# Antibody substitutions against the NrdR ATP-cone domain

The target is the ATP-cone domain of the transcriptional repressor NrdR from Fusobacterium nucleatum: IYVVKKDNRRVKYDREKLLRGLTFATAKRNVSREELDKIITDIERSLQNSLISEISSKDLGEKVLEKLRELDQVAYVRFASVYKEFDDIKS

The starting binder is an antibody Fv: VH: QVQLQQSGPRLVRPSQTLSLTCAISGDSISNEIYSWSWIRQSPSRGLEWLGRTAYFFEWNNDYAVSVKSRITVNPDTSRNQFTLQLNSVTPEDTALYYCARLIRLELAFDIWGQGTLVTVSS VL: QSALTQPASVSGSPGQSITISCTGTSSGGVYIDLVSWYQQHPDKAPKVLLYEVEKRASGVSSRFSGSKSGNTASLTISGLQAEDQADYHCSSYGSGFKIVFGGGTKLTVL

The site is mostly helical. The antibody covers the target's hydrophobic Phe24, Val74, Val77 and Val82 and forms salt bridges with Arg20, Arg29 and Arg78. Antibody residues are marked VH or VL, and unmarked residues belong to the target. Numbering is sequential along each chain.

All structures and effects here come from a model's predictions, not from measurements. Each step is compared with the reference, the best design up to that point.

1. What does VH Arg52Lys do in CDR-H2? It is predicted to be tolerated, and the starting design remains the reference. Arginine donates a hydrogen bond to the backbone of Ser81, whereas lysine only grazes that residue and the pose shifts. That bond appears dispensable here.

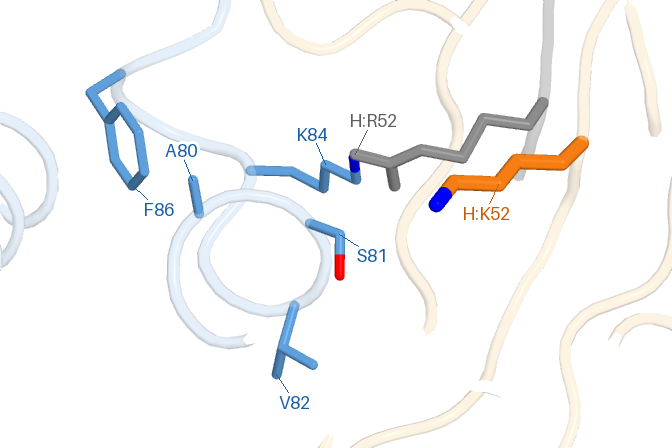
VH Arg52Lys near Ser81 and Val82, with the old side chain gray, the new one orange and target residues blue. In every panel, a dashed line is a polar contact in that particular model; some don't hold up in repeat predictions, and the text doesn't count them.

2. How does VH Asn60Gly fare in the same loop? It is expected to help and becomes the reference. Asparagine rests against Val82 and hydrogen-bonds to its backbone, while glycine just brushes Glu85 and Phe86. The pose shifts: VH Phe57 meets Arg20, VH Glu58 meets Phe86, and VH Asn61 forms a backbone-to-backbone hydrogen bond with Glu85. Removing the side chain may let the two backbones approach.

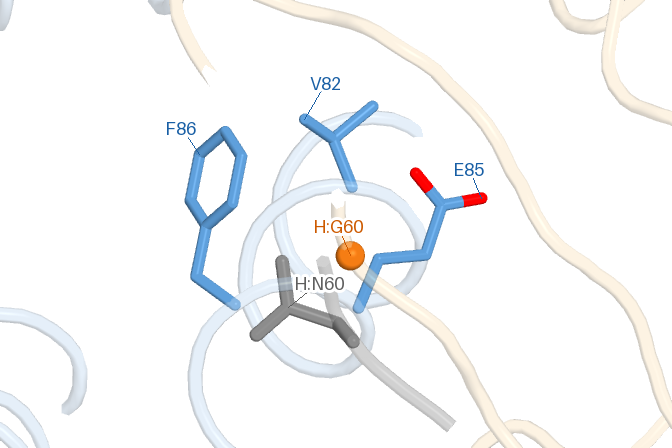
VH Asn60Gly with target Val82, Glu85 and Phe86.

3. What about VH Ala54Gly, also in CDR-H2? This substitution is predicted to improve binding and is carried forward. Both residues hardly reach Glu85. Elsewhere, VH Phe56 loses contact with Arg20, and VH Asp62 no longer sits near the similarly charged Asp88. Reduced repulsion or a more flexible loop could account for the gain.

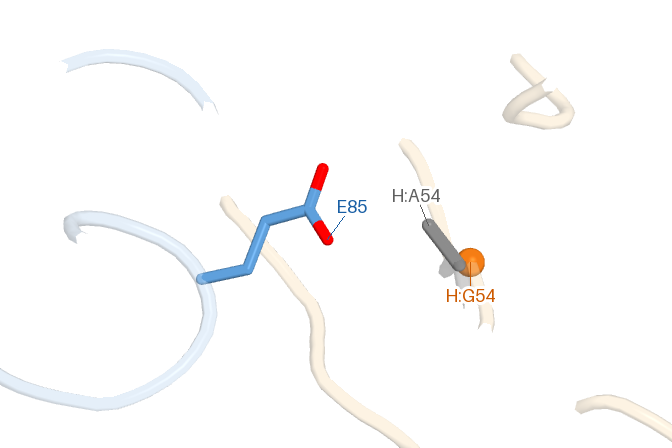
VH Ala54Gly beside target Glu85.

4. What happens when VH Gly60Asn restores asparagine in this background? The change is predicted to be severely damaging, so glycine stays. Asparagine lies against Glu85, Phe86 and Ile89, but the backbone bond between VH Asn61 and Glu85 disappears. The added side-chain contact seems a poor trade for that pairing.

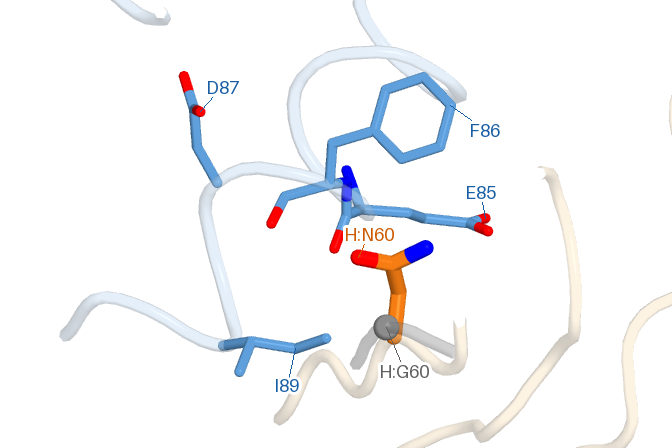
VH Gly60Asn with target Glu85, Phe86 and Ile89.

5. How does CDR-H2 respond to VH Trp59Asn? The substitution is expected to hurt badly and is dropped. Tryptophan has only marginal contact with Phe86, and the variant cannot be placed reliably on the target, so contacts do not explain the loss. The large ring may support the loop's shape.

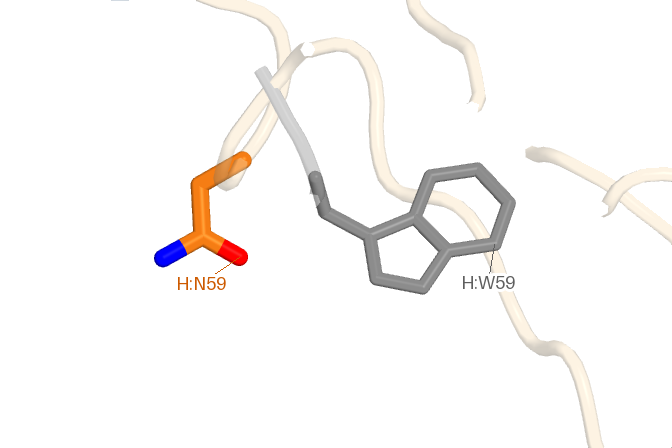
VH Trp59Asn laid onto the reference pose, with no target residue close enough to draw.

6. What follows from VL Tyr31Asn/Tyr93Phe, in CDR-L1 and CDR-L3? The pair is predicted to impair binding and is set aside. Both positions still touch Val77, but phenylalanine lacks the hydroxyl that bonded to Ser81. New CDR-H3 contacts with Ala27, Arg78 and Val82 do not compensate. This step cannot divide the cost between the two substitutions.

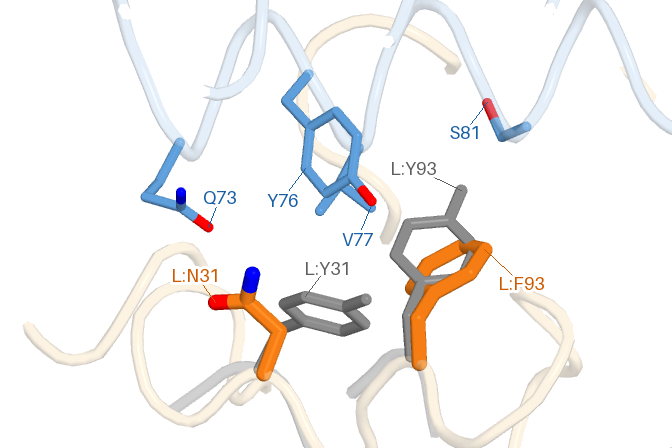
VL Tyr31Asn/Tyr93Phe with target Gln73, Tyr76, Val77 and Ser81.

7. What is the effect of VL Phe97Leu in CDR-L3? Predicted binding is sharply impaired, and the reference stands. Phenylalanine nestles among Tyr76, Val77, Ala80 and Ile89. Leucine loses Ala80, and VL Tyr93 loses both its packing and its hydrogen bond with Ser81. This hydrophobic patch seems to suit a broad ring better than a smaller, branched chain.

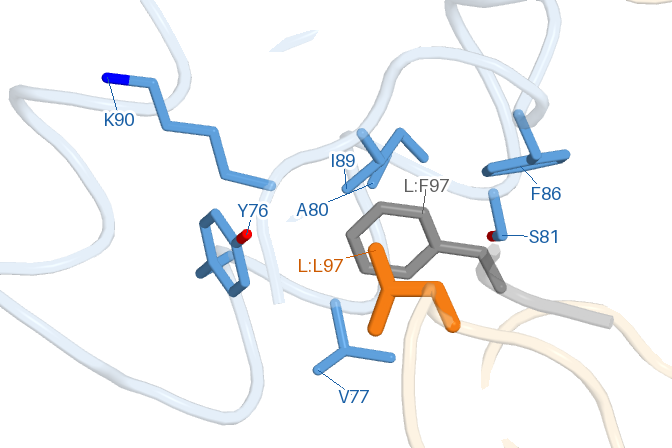
VL Phe97Leu among target Tyr76, Val77, Ala80 and Ile89.

8. How does VH Leu102Asp/VL Tyr93Phe compare? The combination is expected to hurt, and neither change is kept. VH position 102, in CDR-H3, has no consistent target contact with either side chain. The VL hydroxyl bond to Ser81 goes, as does the VH Asn61 bond to Glu85, and VL Lys55 nears the positive Arg29. VL Tyr93Phe is shared with step 6, which makes it suspect without isolating it.

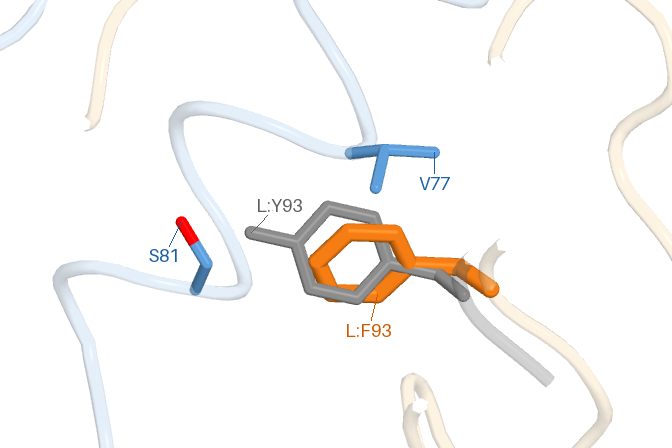
VL Tyr93Phe with target Val77 and Ser81.

9. What does VH Arg52His change? It is predicted to be roughly neutral, leaving the reference in place. Arginine's bond to the Ser81 backbone and its salt bridge with Glu85 give way to histidine packing and hydrogen bonding with Glu85. VL Tyr93 also loses its Ser81 bond, while VH Arg104 reaches Val82. As with lysine, arginine's particular contacts look replaceable.

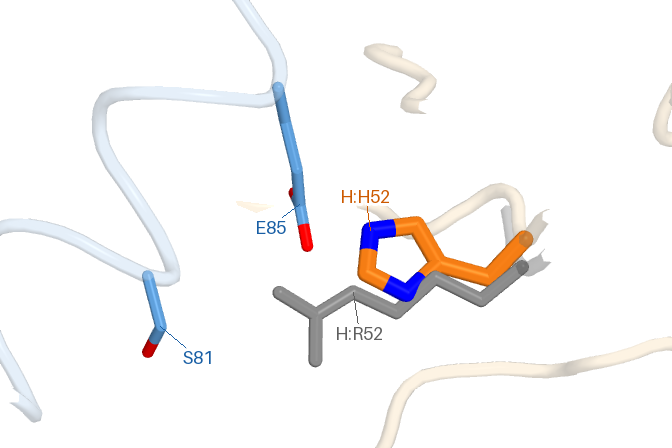
VH Arg52His beside target Ser81 and Glu85.

10. Where does VH Arg104Val, in CDR-H3, leave the design? It is predicted to be damaging and is not adopted. Arginine lies against Phe24 and forms a salt bridge with Glu85, whereas the short valine only skims Phe24, Ser81 and Val82. Glu85 also loses its links to VH Arg52 and VH Asn61, suggesting that both reach and charge matter here.

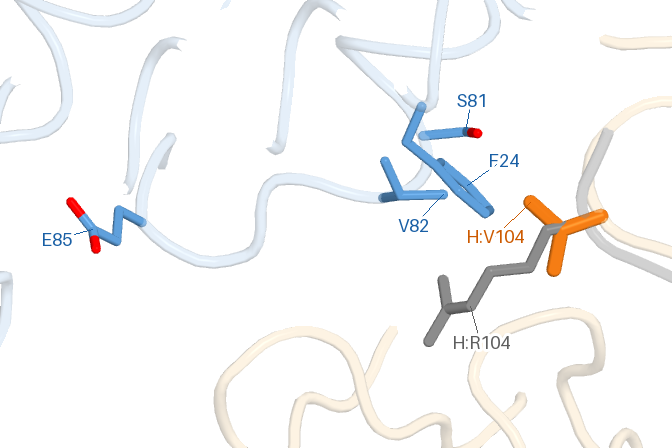
VH Arg104Val with target Phe24, Ser81, Val82 and Glu85.

11. And a polar residue there, with VH Arg104Asn? This too is expected to hurt, so arginine remains. Asparagine contacts Phe24 and Val82 but cannot form a salt bridge. Elsewhere, VH Glu58 leaves Phe86 and VL Tyr93 loses its Ser81 bond. Both replacements give up the charge pairing with Glu85, a plausible common cause.

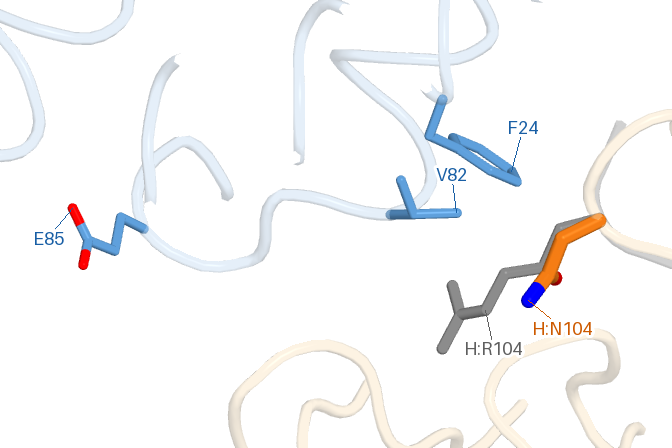
VH Arg104Asn with target Phe24, Val82 and Glu85.

12. How does VL Tyr31Ile perform in CDR-L1? It is predicted to impair binding and is left behind. Isoleucine touches Val77 just as tyrosine does, so the contacts offer no clear explanation. Hydrophobicity alone apparently does not replace what tyrosine provides.

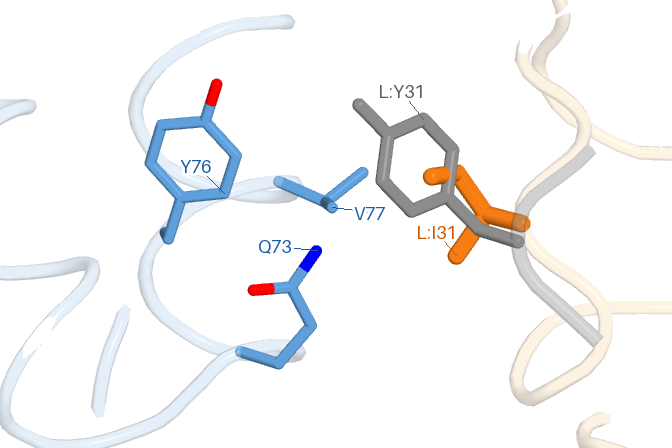
VL Tyr31Ile near target Gln73, Tyr76 and Val77.

13. What comes of adding two aromatics with VH Gly60Phe/VL Leu34Trp? Together they are predicted to be highly damaging, and both are discarded. In CDR-L1, tryptophan extends leucine's Val77 contact to Val74 and Arg78. Phenylalanine presses on Glu85 and Phe86, while VH Glu58 loses Phe86 and VH Asn61 loses its backbone bond. The echo of step 4 points toward VH position 60, though tryptophan may contribute.

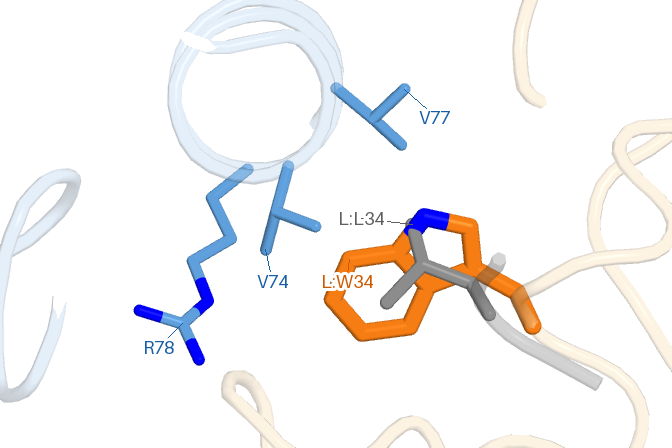
VL Leu34Trp with target Val74, Val77 and Arg78.

14. What about VH Ser35Ala/VL Asp33Gln, in CDR-H1 and CDR-L1? The pair is predicted to be advantageous and becomes the reference. Serine and alanine alike scarcely contact Glu85. On VL, an aspartate that grazed Val74 becomes a longer, neutral glutamine that hydrogen-bonds to Gln73. That bond is a plausible explanation, but neither substitution is tested alone.

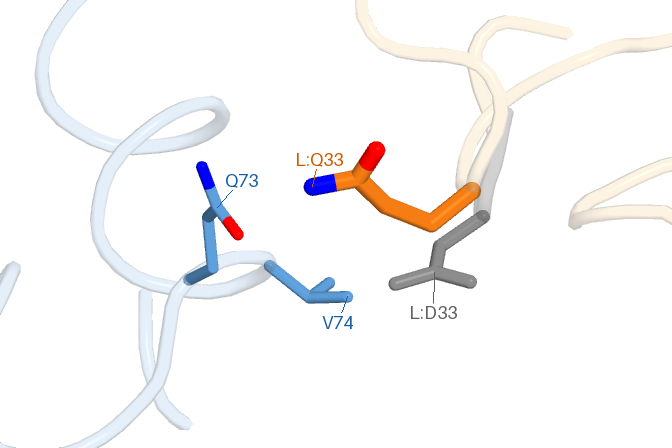
VL Asp33Gln beside target Gln73 and Val74.

15. What does VH Ile103Asp do in CDR-H3? It is expected to help and joins the reference. Neither residue holds a stable target contact, so the effect is probably indirect, perhaps through loop shape. VH Leu105 gains Ala27, and VH Leu107 settles against Val77 and Arg78. Meanwhile, the VL Glu52 salt bridge to Arg78, the VL Tyr93 bond to Ser81 and VH Arg52's packing against Glu85 are lost.

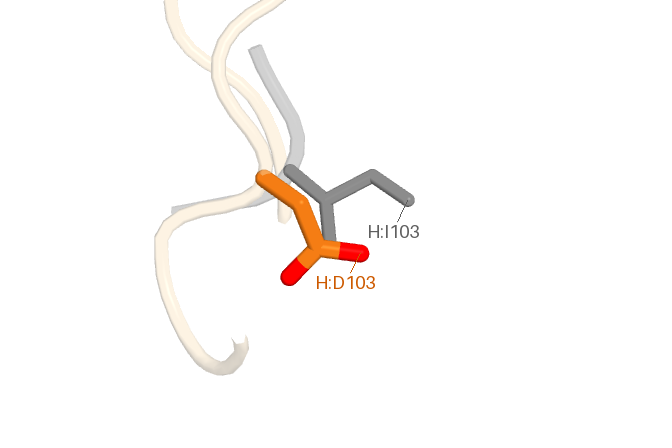
VH Ile103Asp, with no target residue close enough to draw.

16. How does VH Gly60Trp fare? It is predicted to impair binding greatly, and glycine is retained. Where glycine brushed Glu85 and Phe86, tryptophan makes only glancing contact with Ser81 and Lys84. VH Asn61 loses its backbone bond, and VH Arg52 loses its bonds to Ser81 and Glu85. Despite some new packing elsewhere, the bulk appears to displace CDR-H2.

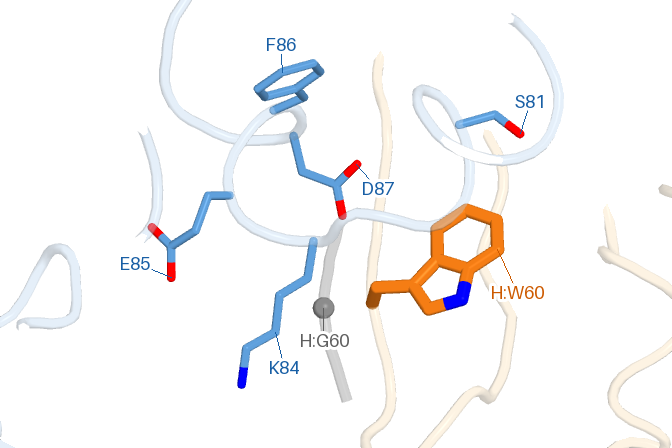
VH Gly60Trp with target Ser81, Lys84, Glu85 and Phe86.

The best design is the reference from step 15, which is predicted to bind far better than the start. It carries VH Ser35Ala/Ala54Gly/Asn60Gly/Ile103Asp and VL Asp33Gln: VH: QVQLQQSGPRLVRPSQTLSLTCAISGDSISNEIYAWSWIRQSPSRGLEWLGRTGYFFEWGNDYAVSVKSRITVNPDTSRNQFTLQLNSVTPEDTALYYCARLDRLELAFDIWGQGTLVTVSS VL: QSALTQPASVSGSPGQSITISCTGTSSGGVYIQLVSWYQQHPDKAPKVLLYEVEKRASGVSSRFSGSKSGNTASLTISGLQAEDQADYHCSSYGSGFKIVFGGGTKLTVL

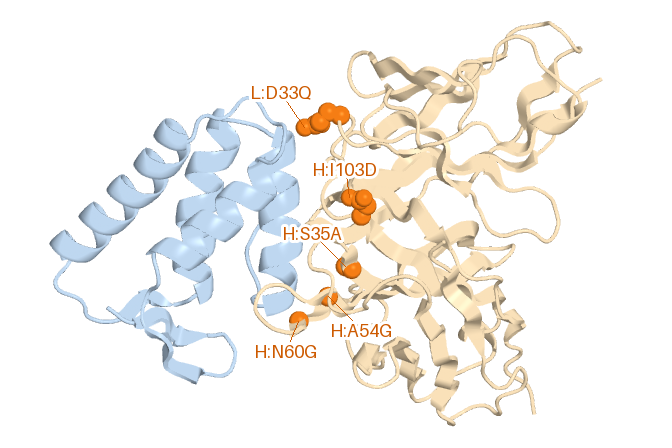
The final complex, with the target pale blue, the binder pale orange and side chains that differ from the start as orange spheres.

## What this target wants from a binder

The predictions favor a close approach to Glu85. That means glycine at VH 60, since every larger residue tried there lacks the backbone bond from VH Asn61. They also prefer glycine to alanine at VH 54, and a long, positive arginine at VH 104 that spans Phe24 and Glu85. VH 52 is more forgiving, accepting lysine or histidine where tested.

Over the helix bearing Tyr76, Val77 and Ala80, the predictions favor aromatic rings, with phenylalanine at VL 97 and tyrosine at VL 31. VH Phe56, VH Leu105 and VH Leu107 supply further hydrophobic packing, while VH Glu32, VH Glu58 and VL Glu52 pair with Arg20, Arg9 and Arg29, though none of these is varied. Support for VL Tyr93, VL Gln33 and VH Ala35 comes only from paired substitutions.

Residues with little target contact matter too: tryptophan is favored at VH 59 and aspartate at VH 103, possibly for loop shape. The changes to avoid, on these predictions, are adding a side chain at VH 60, removing the rings at VH 59, VL 31 or VL 97, and putting a short, neutral residue at VH 104.